Antibody substitutions against a DUF2087 protein

The surface covered by this antibody was mostly helical, a mixture of acidic and hydrophobic side chains on a DUF2087 domain-containing protein from Microbacteriaceae. All structures and binding effects here were computed rather than measured, so they may be mistaken.

The target sequence was: MSKFRPRDEYEALVYVIEFLARRHPAIDEDVIVGIVAEELERTSSVTVRSYIPELVERNTRRRLRDSVTPTAH

The starting binder was an antibody Fv: VH: QVQLVQSGGGLVQPGGSLRVSCAASGFILGLYHLDWVRQAPGKGFEWVGRSVRKSGGTTTEYAASVRGRFTISRHTSEDLLYLELNTVKTEDTAVYFCARLRLRLGPGLELRNYLDIWGQGTMVTVSS VL: DIQMTQSPSSVSASVGDRVIITCRASQGISSYLAWYQQKPGRAPRLLIYDASTLQSGVPSRFSGRGSGTEFTLTINSLQPEDFATYYCQQYYSNSYTFGGGTKVEIK

Here is the predicted structure of the unmutated complex.
Amino acid sequence: MSKFRPRDEYEALVYVIEFLARRHPAIDEDVIVGIVAEELERTSSVTVRSYIPELVERNTRRRLRDSVTPTAH
Amino acid sequence: QVQLVQSGGGLVQPGGSLRVSCAASGFILGLYHLDWVRQAPGKGFEWVGRSVRKSGGTTTEYAASVRGRFTISRHTSEDLLYLELNTVKTEDTAVYFCARLRLRLGPGLELRNYLDIWGQGTMVTVSS
Amino acid sequence: DIQMTQSPSSVSASVGDRVIITCRASQGISSYLAWYQQKPGRAPRLLIYDASTLQSGVPSRFSGRGSGTEFTLTINSLQPEDFATYYCQQYYSNSYTFGGGTKVEIK
């Protein structure tokens, strides 16, 4: 069975994980991997995939920021 | 289609060695943690070990019952996961499954894992 | 470790029956519970996660309920392909554990 995602997309997502892990050293990398995997799966029906790594990165950053940002009760 | 396809296994004598393989199809193996789980005949499931995805490489974790005897490895560029069983005992007789972890995050970023994709299983029989 | 206890250990049922399987956790696990179906000689299949969320491609006759320590899997109108063994799994802890299984057999 052939893969559904090109090798370039895979390499970009690995870079996203490594980049976000550096920016968030207090966050377990497994958390970042989990969010990236979830966001990637939400794109499974998308045909044009050139923006997928950027979309995944953006949404992952937002979820990380929202999870650690203190909120007024 | 997303699947894990296993190969290897068979009959091995106590003290011997055996390798089982797991190939990913339809997803990128290098983005996921992967587990080996075994099921002895007529019994429930027992966790064997985990291949943990980390920056700069992978790490492995093992159940106490197999630590020092079993080795988990990956070839992520080929989407392959291996379990090498060494110095096997009769109690290692089981069907061995590879499985993909799906991470769930709690409100405090607590890690929670269920197994969303399983391989078809590989029978390993340890017998004289 | 969190102990998972399933009941019954087996049930005999006919096509069209409603089957209810129970899973009890030794401590509160919120809703971090999955259900799997396993047929002889085959891979387990994820049916339900987060106690009540149906996995894609799983028939709507399967449903899950519960939180805390008590959980149920219900099969509404049992079909011939549903004869299998069902396992729960907690993932409240990273050290996940499984129930002992419930075998659903043809009557």

Numbering ran sequentially along each chain, not by an antibody scheme. Each candidate was built from the best design so far, the reference, and compared with it.

The first candidate carried heavy-chain Gly30→Ala + Gly56→Asp + Leu105→Trp + Leu111→Ile. Neither glycine had a lasting contact, while in CDR-H3, Leu105 lay against target Ile35 and Leu111 against target Asp30 and Val31. The complex was predicted to form less readily. No reliable arrangement of the partners emerged, so contacts could not explain the loss, and the starting design remained the reference.

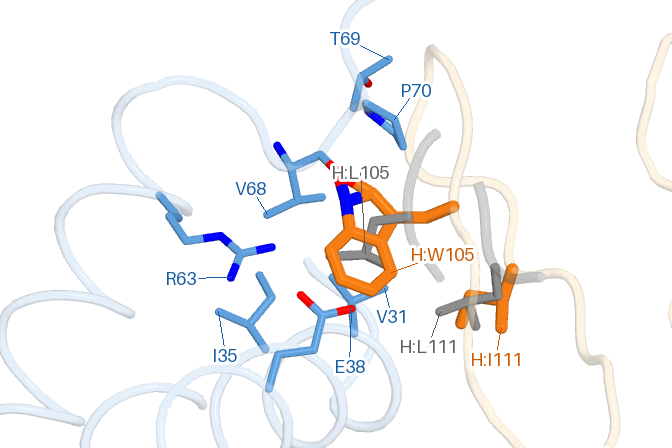
Heavy-chain Leu105→Trp + Leu111→Ile, with old side chains gray, new ones orange, and target residues including Val31 and Ile35 blue. Each close-up shows one of several predicted models, with close polar atoms joined by dashes; the text goes by what most predictions agree on, which may be fewer bonds.

Next came heavy-chain Arg53→Phe in CDR-H2, where the arginine had formed a salt bridge with target Glu29. Predicted affinity stayed about level. The antibody sat differently, with the ring against target Tyr10 and Leu40, so hydrophobic contact may have compensated for the lost charge pair. The substitution was not kept.

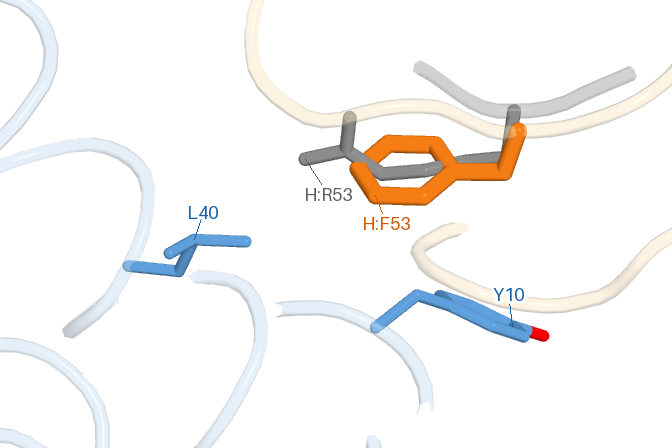
Heavy-chain Arg53→Phe beside target Tyr10 and Leu40, with the old binder superimposed on the new pose.

In heavy-chain Gly30→Ile + Ser55→His + Arg102→Asn + Leu111→Tyr, only the glycine had lacked a partner. Ser55 had touched target Glu18 and hydrogen-bonded to target Glu29, Arg102 had paired with target Glu41, and Leu111 had met target Asp30 and Val31. Engagement was predicted to be impaired. The binding geometry was uncertain, and no single substitution could be blamed.

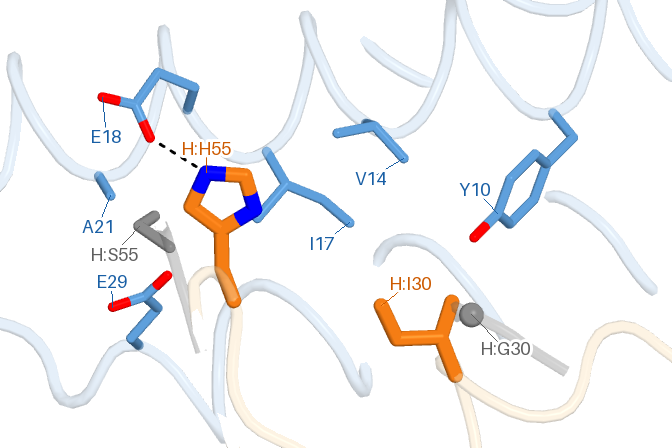
Heavy-chain Ser55→His + Gly30→Ile, with target Tyr10, Ile17, Glu18 and Glu29.

Heavy-chain Leu31→Tyr + Arg53→Thr + Leu105→Ile + Pro107→Ala changed the residues facing target Leu13, Glu29 and Ile35, respectively, plus a proline without a regular partner. After these substitutions, the antibody was expected to bind more loosely. It could not be placed with confidence, which left the cause open.

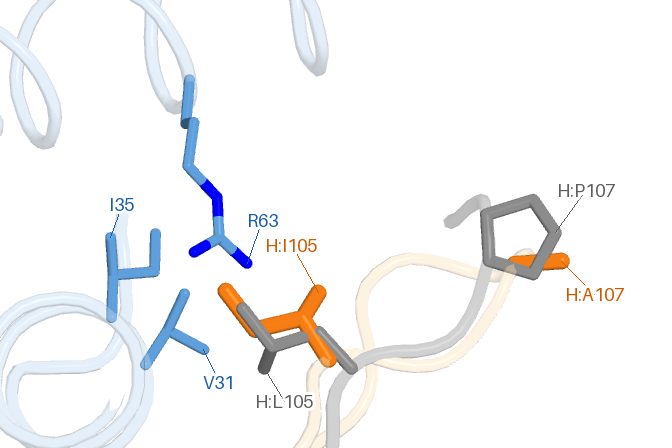
Heavy-chain Leu105→Ile + Pro107→Ala, overlaid on the earlier pose near target Val31, Ile35 and Arg63.

Heavy-chain Gly26→Gln replaced a CDR-H1 glycine that had no sustained contact with the target. In terms of predicted binding, this was an improvement, and it became the reference. The glutamine made no lasting contact either, so the interface offered no direct explanation. Replacing a flexible glycine may have restricted the loop's shape.

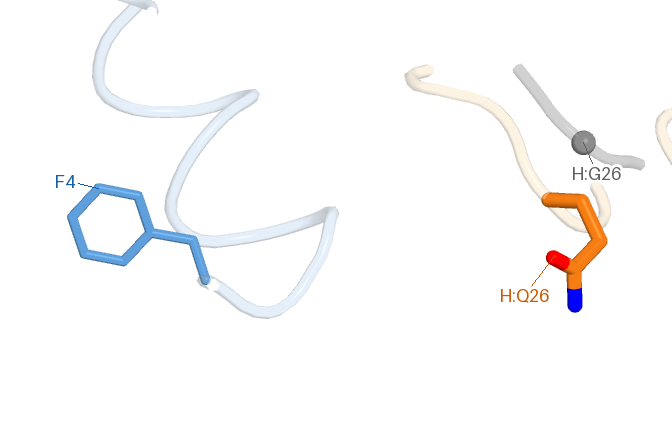
Heavy-chain Gly26→Gln, with target Phe4.

Then came heavy-chain Leu31→Met + Lys54→Val + Ser55→Asn + Arg102→Val. In this reference, Leu31 nestled among target Tyr10, Leu13, Val14 and Ile17. Lys54 grazed target Glu29, Ser55 hydrogen-bonded to it, and Arg102 paired with target Glu41. Against the reference, computed binding was far weaker, with no dependable placement. Removing positive charges beside an acidic surface could have contributed, although no substitution was tested alone.

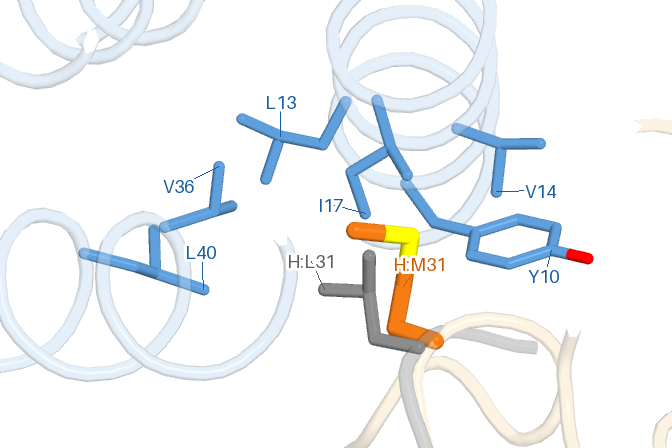
Heavy-chain Leu31→Met, overlaid on the earlier pose among target Tyr10, Leu13, Val14 and Ile17.

Heavy-chain Leu31→Gln + Gly56→His + Leu105→Tyr altered that same nestled leucine, a glycine without a partner, and the leucine resting on target Gly34 and Ile35. The complex was predicted to form far less readily, and its structure was unresolved. Polar groups are costly to bury without hydrogen-bond partners, which might have mattered at either leucine site.

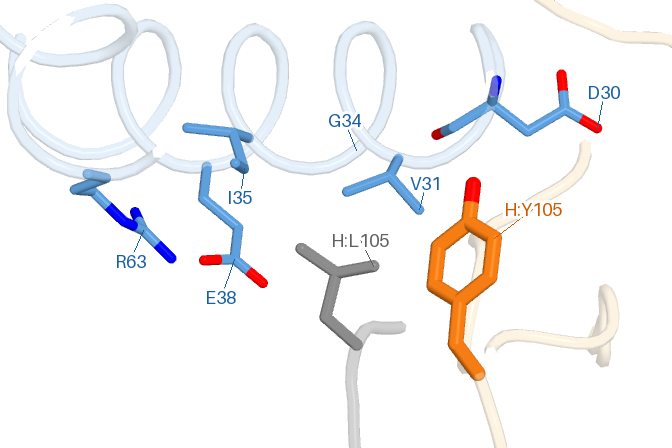
Heavy-chain Leu105→Tyr, overlaid on the earlier pose near target Val31, Gly34 and Ile35.

Heavy-chain Ile28→Arg changed a CDR-H1 residue that leaned on target Tyr10. Predicted affinity fell. No trustworthy pose showed where the arginine went, but a charged, flexible side chain was plausibly a poor replacement for a hydrophobic one against that ring.

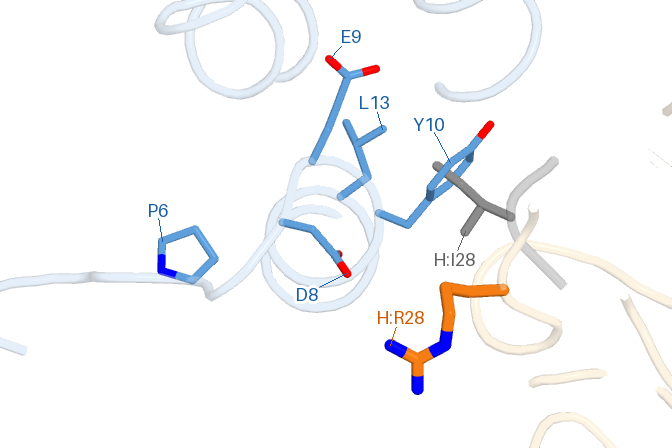
Heavy-chain Ile28→Arg, with target Glu9, Tyr10 and Leu13.

Another candidate joined heavy-chain Ile28→Thr + His33→Trp + Arg104→Gly with light-chain Ser30→Asp. Ile28 had touched target Tyr10, His33 had hydrogen-bonded to target Asp30, and the others had no stable contacts. Modelled engagement was severely impaired, with no clear binding geometry. Lost hydrophobic contact at heavy-chain position 28 would fit the previous result, but any of the substitutions could have contributed.

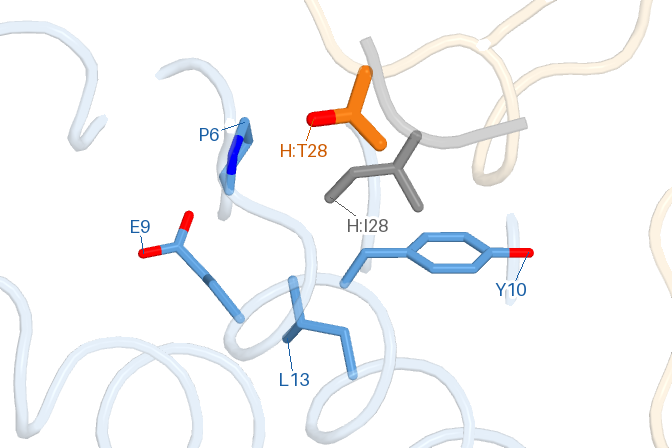
Heavy-chain Ile28→Thr, with target Pro6, Tyr10 and Leu13.

Heavy-chain Leu103→Ser changed the CDR-H3 residue lying over target Val33 and Gly34. Afterward, the antibody was expected to bind far more loosely, and it had no convincing placement. A glycine leaves a hollow on a helix that a partner's side chain can cover. Serine was probably too small and polar for that job.

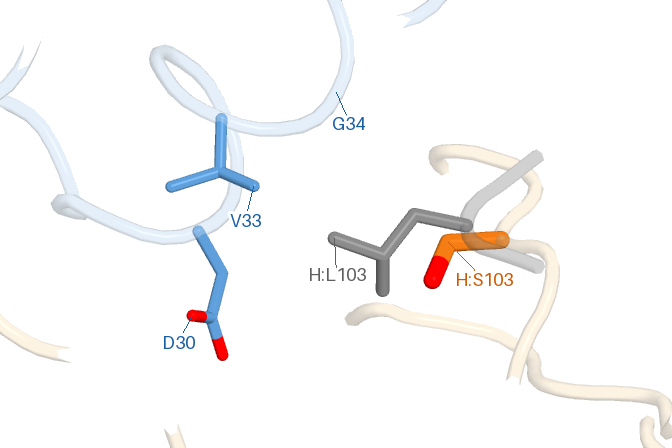
Heavy-chain Leu103→Ser, overlaid on the earlier pose beside target Asp30, Val33 and Gly34.

Heavy-chain Val52→Lys + Arg53→Phe changed neighbours in CDR-H2. The valine had no regular partner, and the arginine had paired with target Glu29. For predicted binding, this was a large improvement, and both substitutions entered the reference.

Lys52 formed a salt bridge with target Asp30, while Phe53 settled against target Val14, Ile17 and Val33. The antibody shifted, bringing heavy-chain Gln26, Ile28 and Tyr32 against target Phe4, Arg5 and Ala37, respectively, and separating heavy-chain Asp79 from target Arg7. Phenylalanine alone had made little difference in the starting design, so the pair may have cooperated, one supplying charge and the other covering a hydrophobic patch. The lysine was never tested alone.

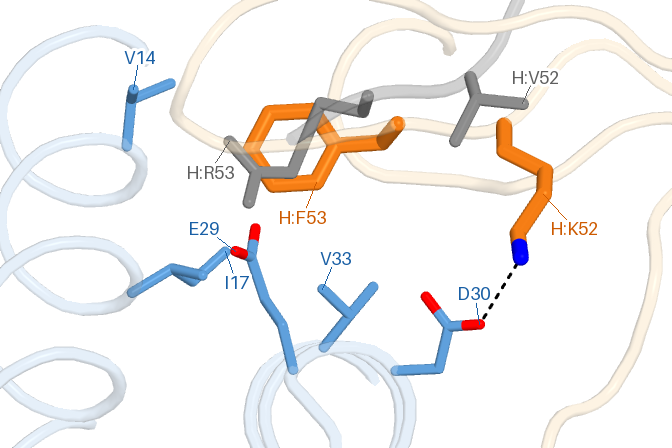
Heavy-chain Val52→Lys + Arg53→Phe, with target Val14, Ile17, Glu29, Asp30 and Val33.

Heavy-chain His33→Pro + Ser55→Val + Leu111→Tyr followed. His33 had hydrogen-bonded to target Asp30, Ser55 had met target Glu18 and Glu29, and Leu111 had touched target Asp30 and Val31. Compared with the reference, computed binding was stronger, and all three were carried forward.

Pro33 had no lasting contact, while Val55 lay against both target glutamates and kept the backbone hydrogen bond to Glu29. Tyr111 retained the leucine's packing, reached target Asp28, and hydrogen-bonded to both target aspartates. Elsewhere, heavy-chain Leu109 gained target Ile27, while heavy-chain Leu31 lost target Leu13 and heavy-chain Lys54 lost its bridge to target Asp30. The tyrosine hydroxyl plausibly suited this acidic spot, but it had also appeared in a losing combination and could not take sole credit.

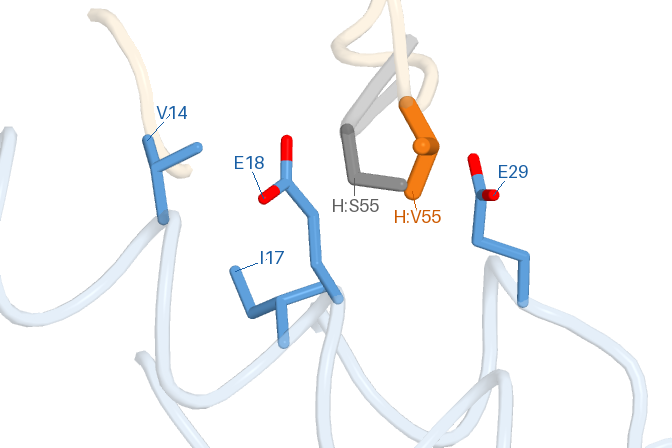
Heavy-chain Ser55→Val, with target Val14, Ile17, Glu18 and Glu29.

In heavy-chain Ile28→Arg + Gly106→Leu + Leu115→Ile, only Ile28 had been in steady contact, now with target Phe4, Tyr10 and Leu40. The complex was predicted to form less readily. None of the new residues held onto the target, although heavy-chain Lys54 regained its bridge to target Asp30. Leaving the hydrophobic cluster was the likely cost, since this arginine had also been unfavorable alone.

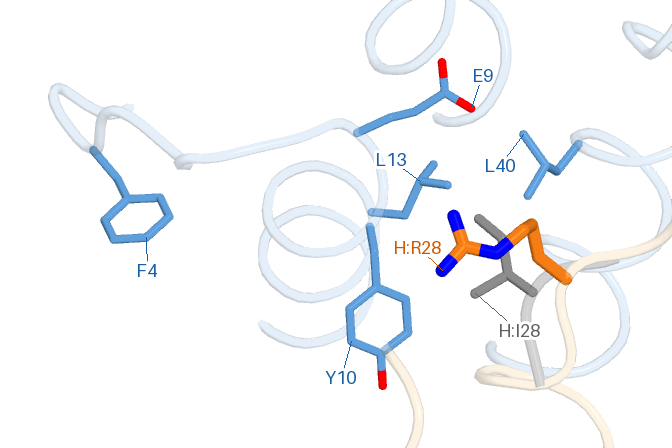
Heavy-chain Ile28→Arg, with target Phe4, Tyr10 and Leu40.

The next candidate carried heavy-chain Tyr32→His + Lys54→Arg + Leu103→Phe + Leu109→Tyr. Tyr32 had touched target Ala37 and hydrogen-bonded to target Glu41, while Lys54 had brushed target Glu29. Leu103 had covered target Val31 and Gly34, and Leu109 had met target Ile27, Ser67 and Val68. Predicted affinity fell sharply.

Arg54 formed salt bridges with target Asp28, Glu29 and Asp30, and Tyr109 hydrogen-bonded to the backbone of target Leu64. However, His32 only skimmed its partners, Phe103 lost target Val31, Tyr109 lost target Ile27, and heavy-chain Tyr111 lost its hydrogen bond to target Asp30. The added polar contacts apparently could not make up for a poorer overall fit.

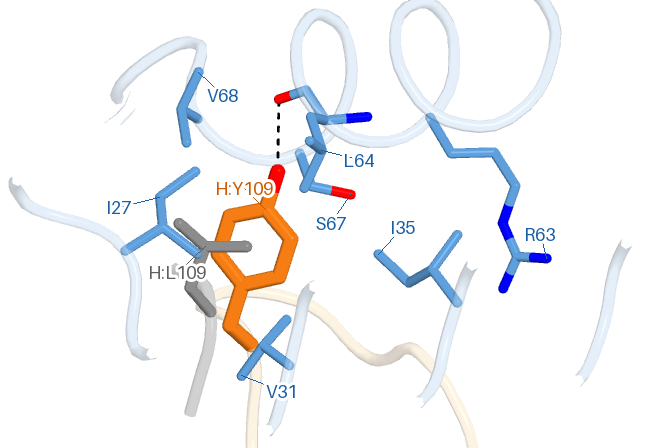
Heavy-chain Leu109→Tyr, with target Ile27, Val31, Leu64, Ser67 and Val68.

Heavy-chain Ile28→Phe + Leu34→Met + Leu115→Ile came with light-chain Asn94→Ser. Of the old residues, only Ile28 had regular partners, target Phe4, Tyr10 and Leu40. Engagement was predicted to be enhanced, and this candidate became the reference. Phe28 kept those partners, while the other new residues made no stable contact. In the heavy-chain framework, Thr76 gained a backbone hydrogen bond and Asp79 a salt bridge, both with target Arg7. The larger ring may have filled the aromatic cluster better, though its effect was not isolated.

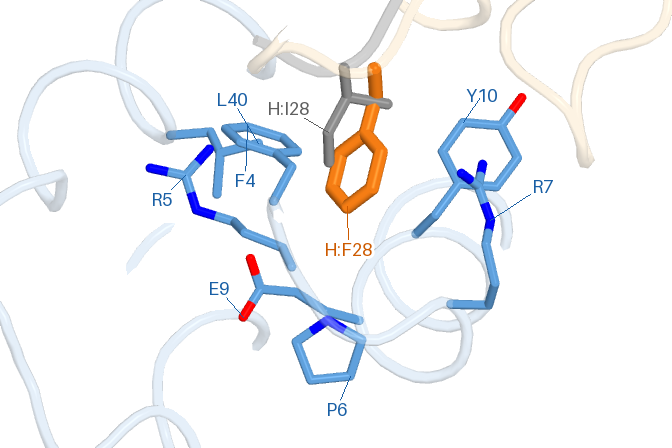
Heavy-chain Ile28→Phe, with target Phe4, Arg7, Tyr10 and Leu40.

Heavy-chain Leu109→Phe replaced the leucine beside target Ile27, Ser67 and Val68. After this substitution, the antibody was expected to bind about as before. The ring touched target Ile27, Val31, Leu64 and Ser67 but left Val68, apparently trading one adequate fit for another. The reference stayed unchanged.

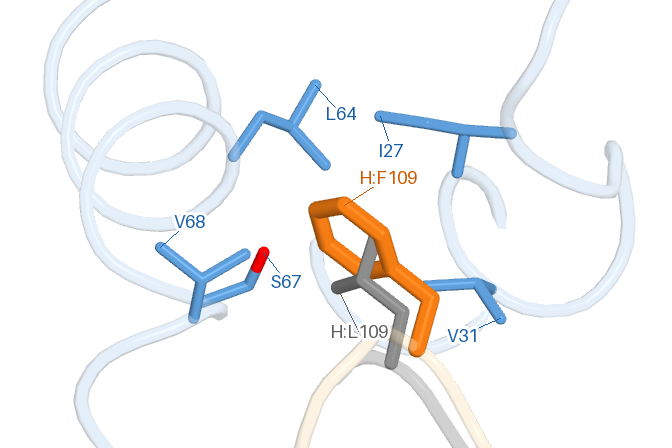
Heavy-chain Leu109→Phe, with target Ile27, Val31, Leu64, Ser67 and Val68.

The best design overall thus carried heavy-chain Gly26→Gln + Ile28→Phe + His33→Pro + Leu34→Met + Val52→Lys + Arg53→Phe + Ser55→Val + Leu111→Tyr + Leu115→Ile, with light-chain Asn94→Ser. It was predicted to bind far better than the start, through a confidently modelled interface.

Its sequence was: VH: QVQLVQSGGGLVQPGGSLRVSCAASQFFLGLYPMDWVRQAPGKGFEWVGRSKFKVGGTTTEYAASVRGRFTISRHTSEDLLYLELNTVKTEDTAVYFCARLRLRLGPGLEYRNYIDIWGQGTMVTVSS VL: DIQMTQSPSSVSASVGDRVIITCRASQGISSYLAWYQQKPGRAPRLLIYDASTLQSGVPSRFSGRGSGTEFTLTINSLQPEDFATYYCQQYYSSSYTFGGGTKVEIK

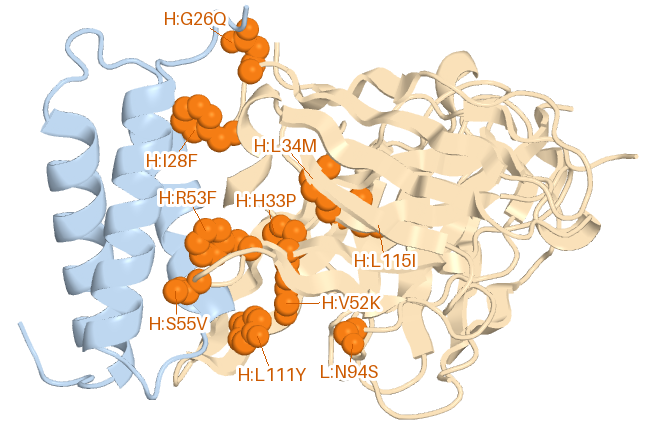
The whole final complex, with the target pale blue, the binder pale orange, and side chains that differ from the start as orange spheres.

What, then, did this target want? The predictions favored a heavy-chain interface built around hydrophobic side chains. Phe28 met target Phe4, Tyr10 and Leu40, and Phe53 covered target Val14, Ile17 and Val33. Heavy-chain Leu103, whose importance a single substitution exposed, lay over target Val31 and Gly34. Leucines at heavy-chain positions 31, 105 and 109 and valine at 55 extended the packing, with phenylalanine also tolerated at 109.

Around these, the favored design supplied polar partners: heavy-chain Lys52 for target Asp30, heavy-chain Tyr111 for target Asp28 and Asp30, heavy-chain Tyr32 and Arg102 for target Glu41, and framework Thr76 and Asp79 for target Arg7. The predictions also preferred glutamine to glycine at heavy-chain position 26. They argued against arginine at heavy-chain position 28, against serine at 103 and, more tentatively, against gaining salt bridges at the expense of existing packing and hydrogen bonds.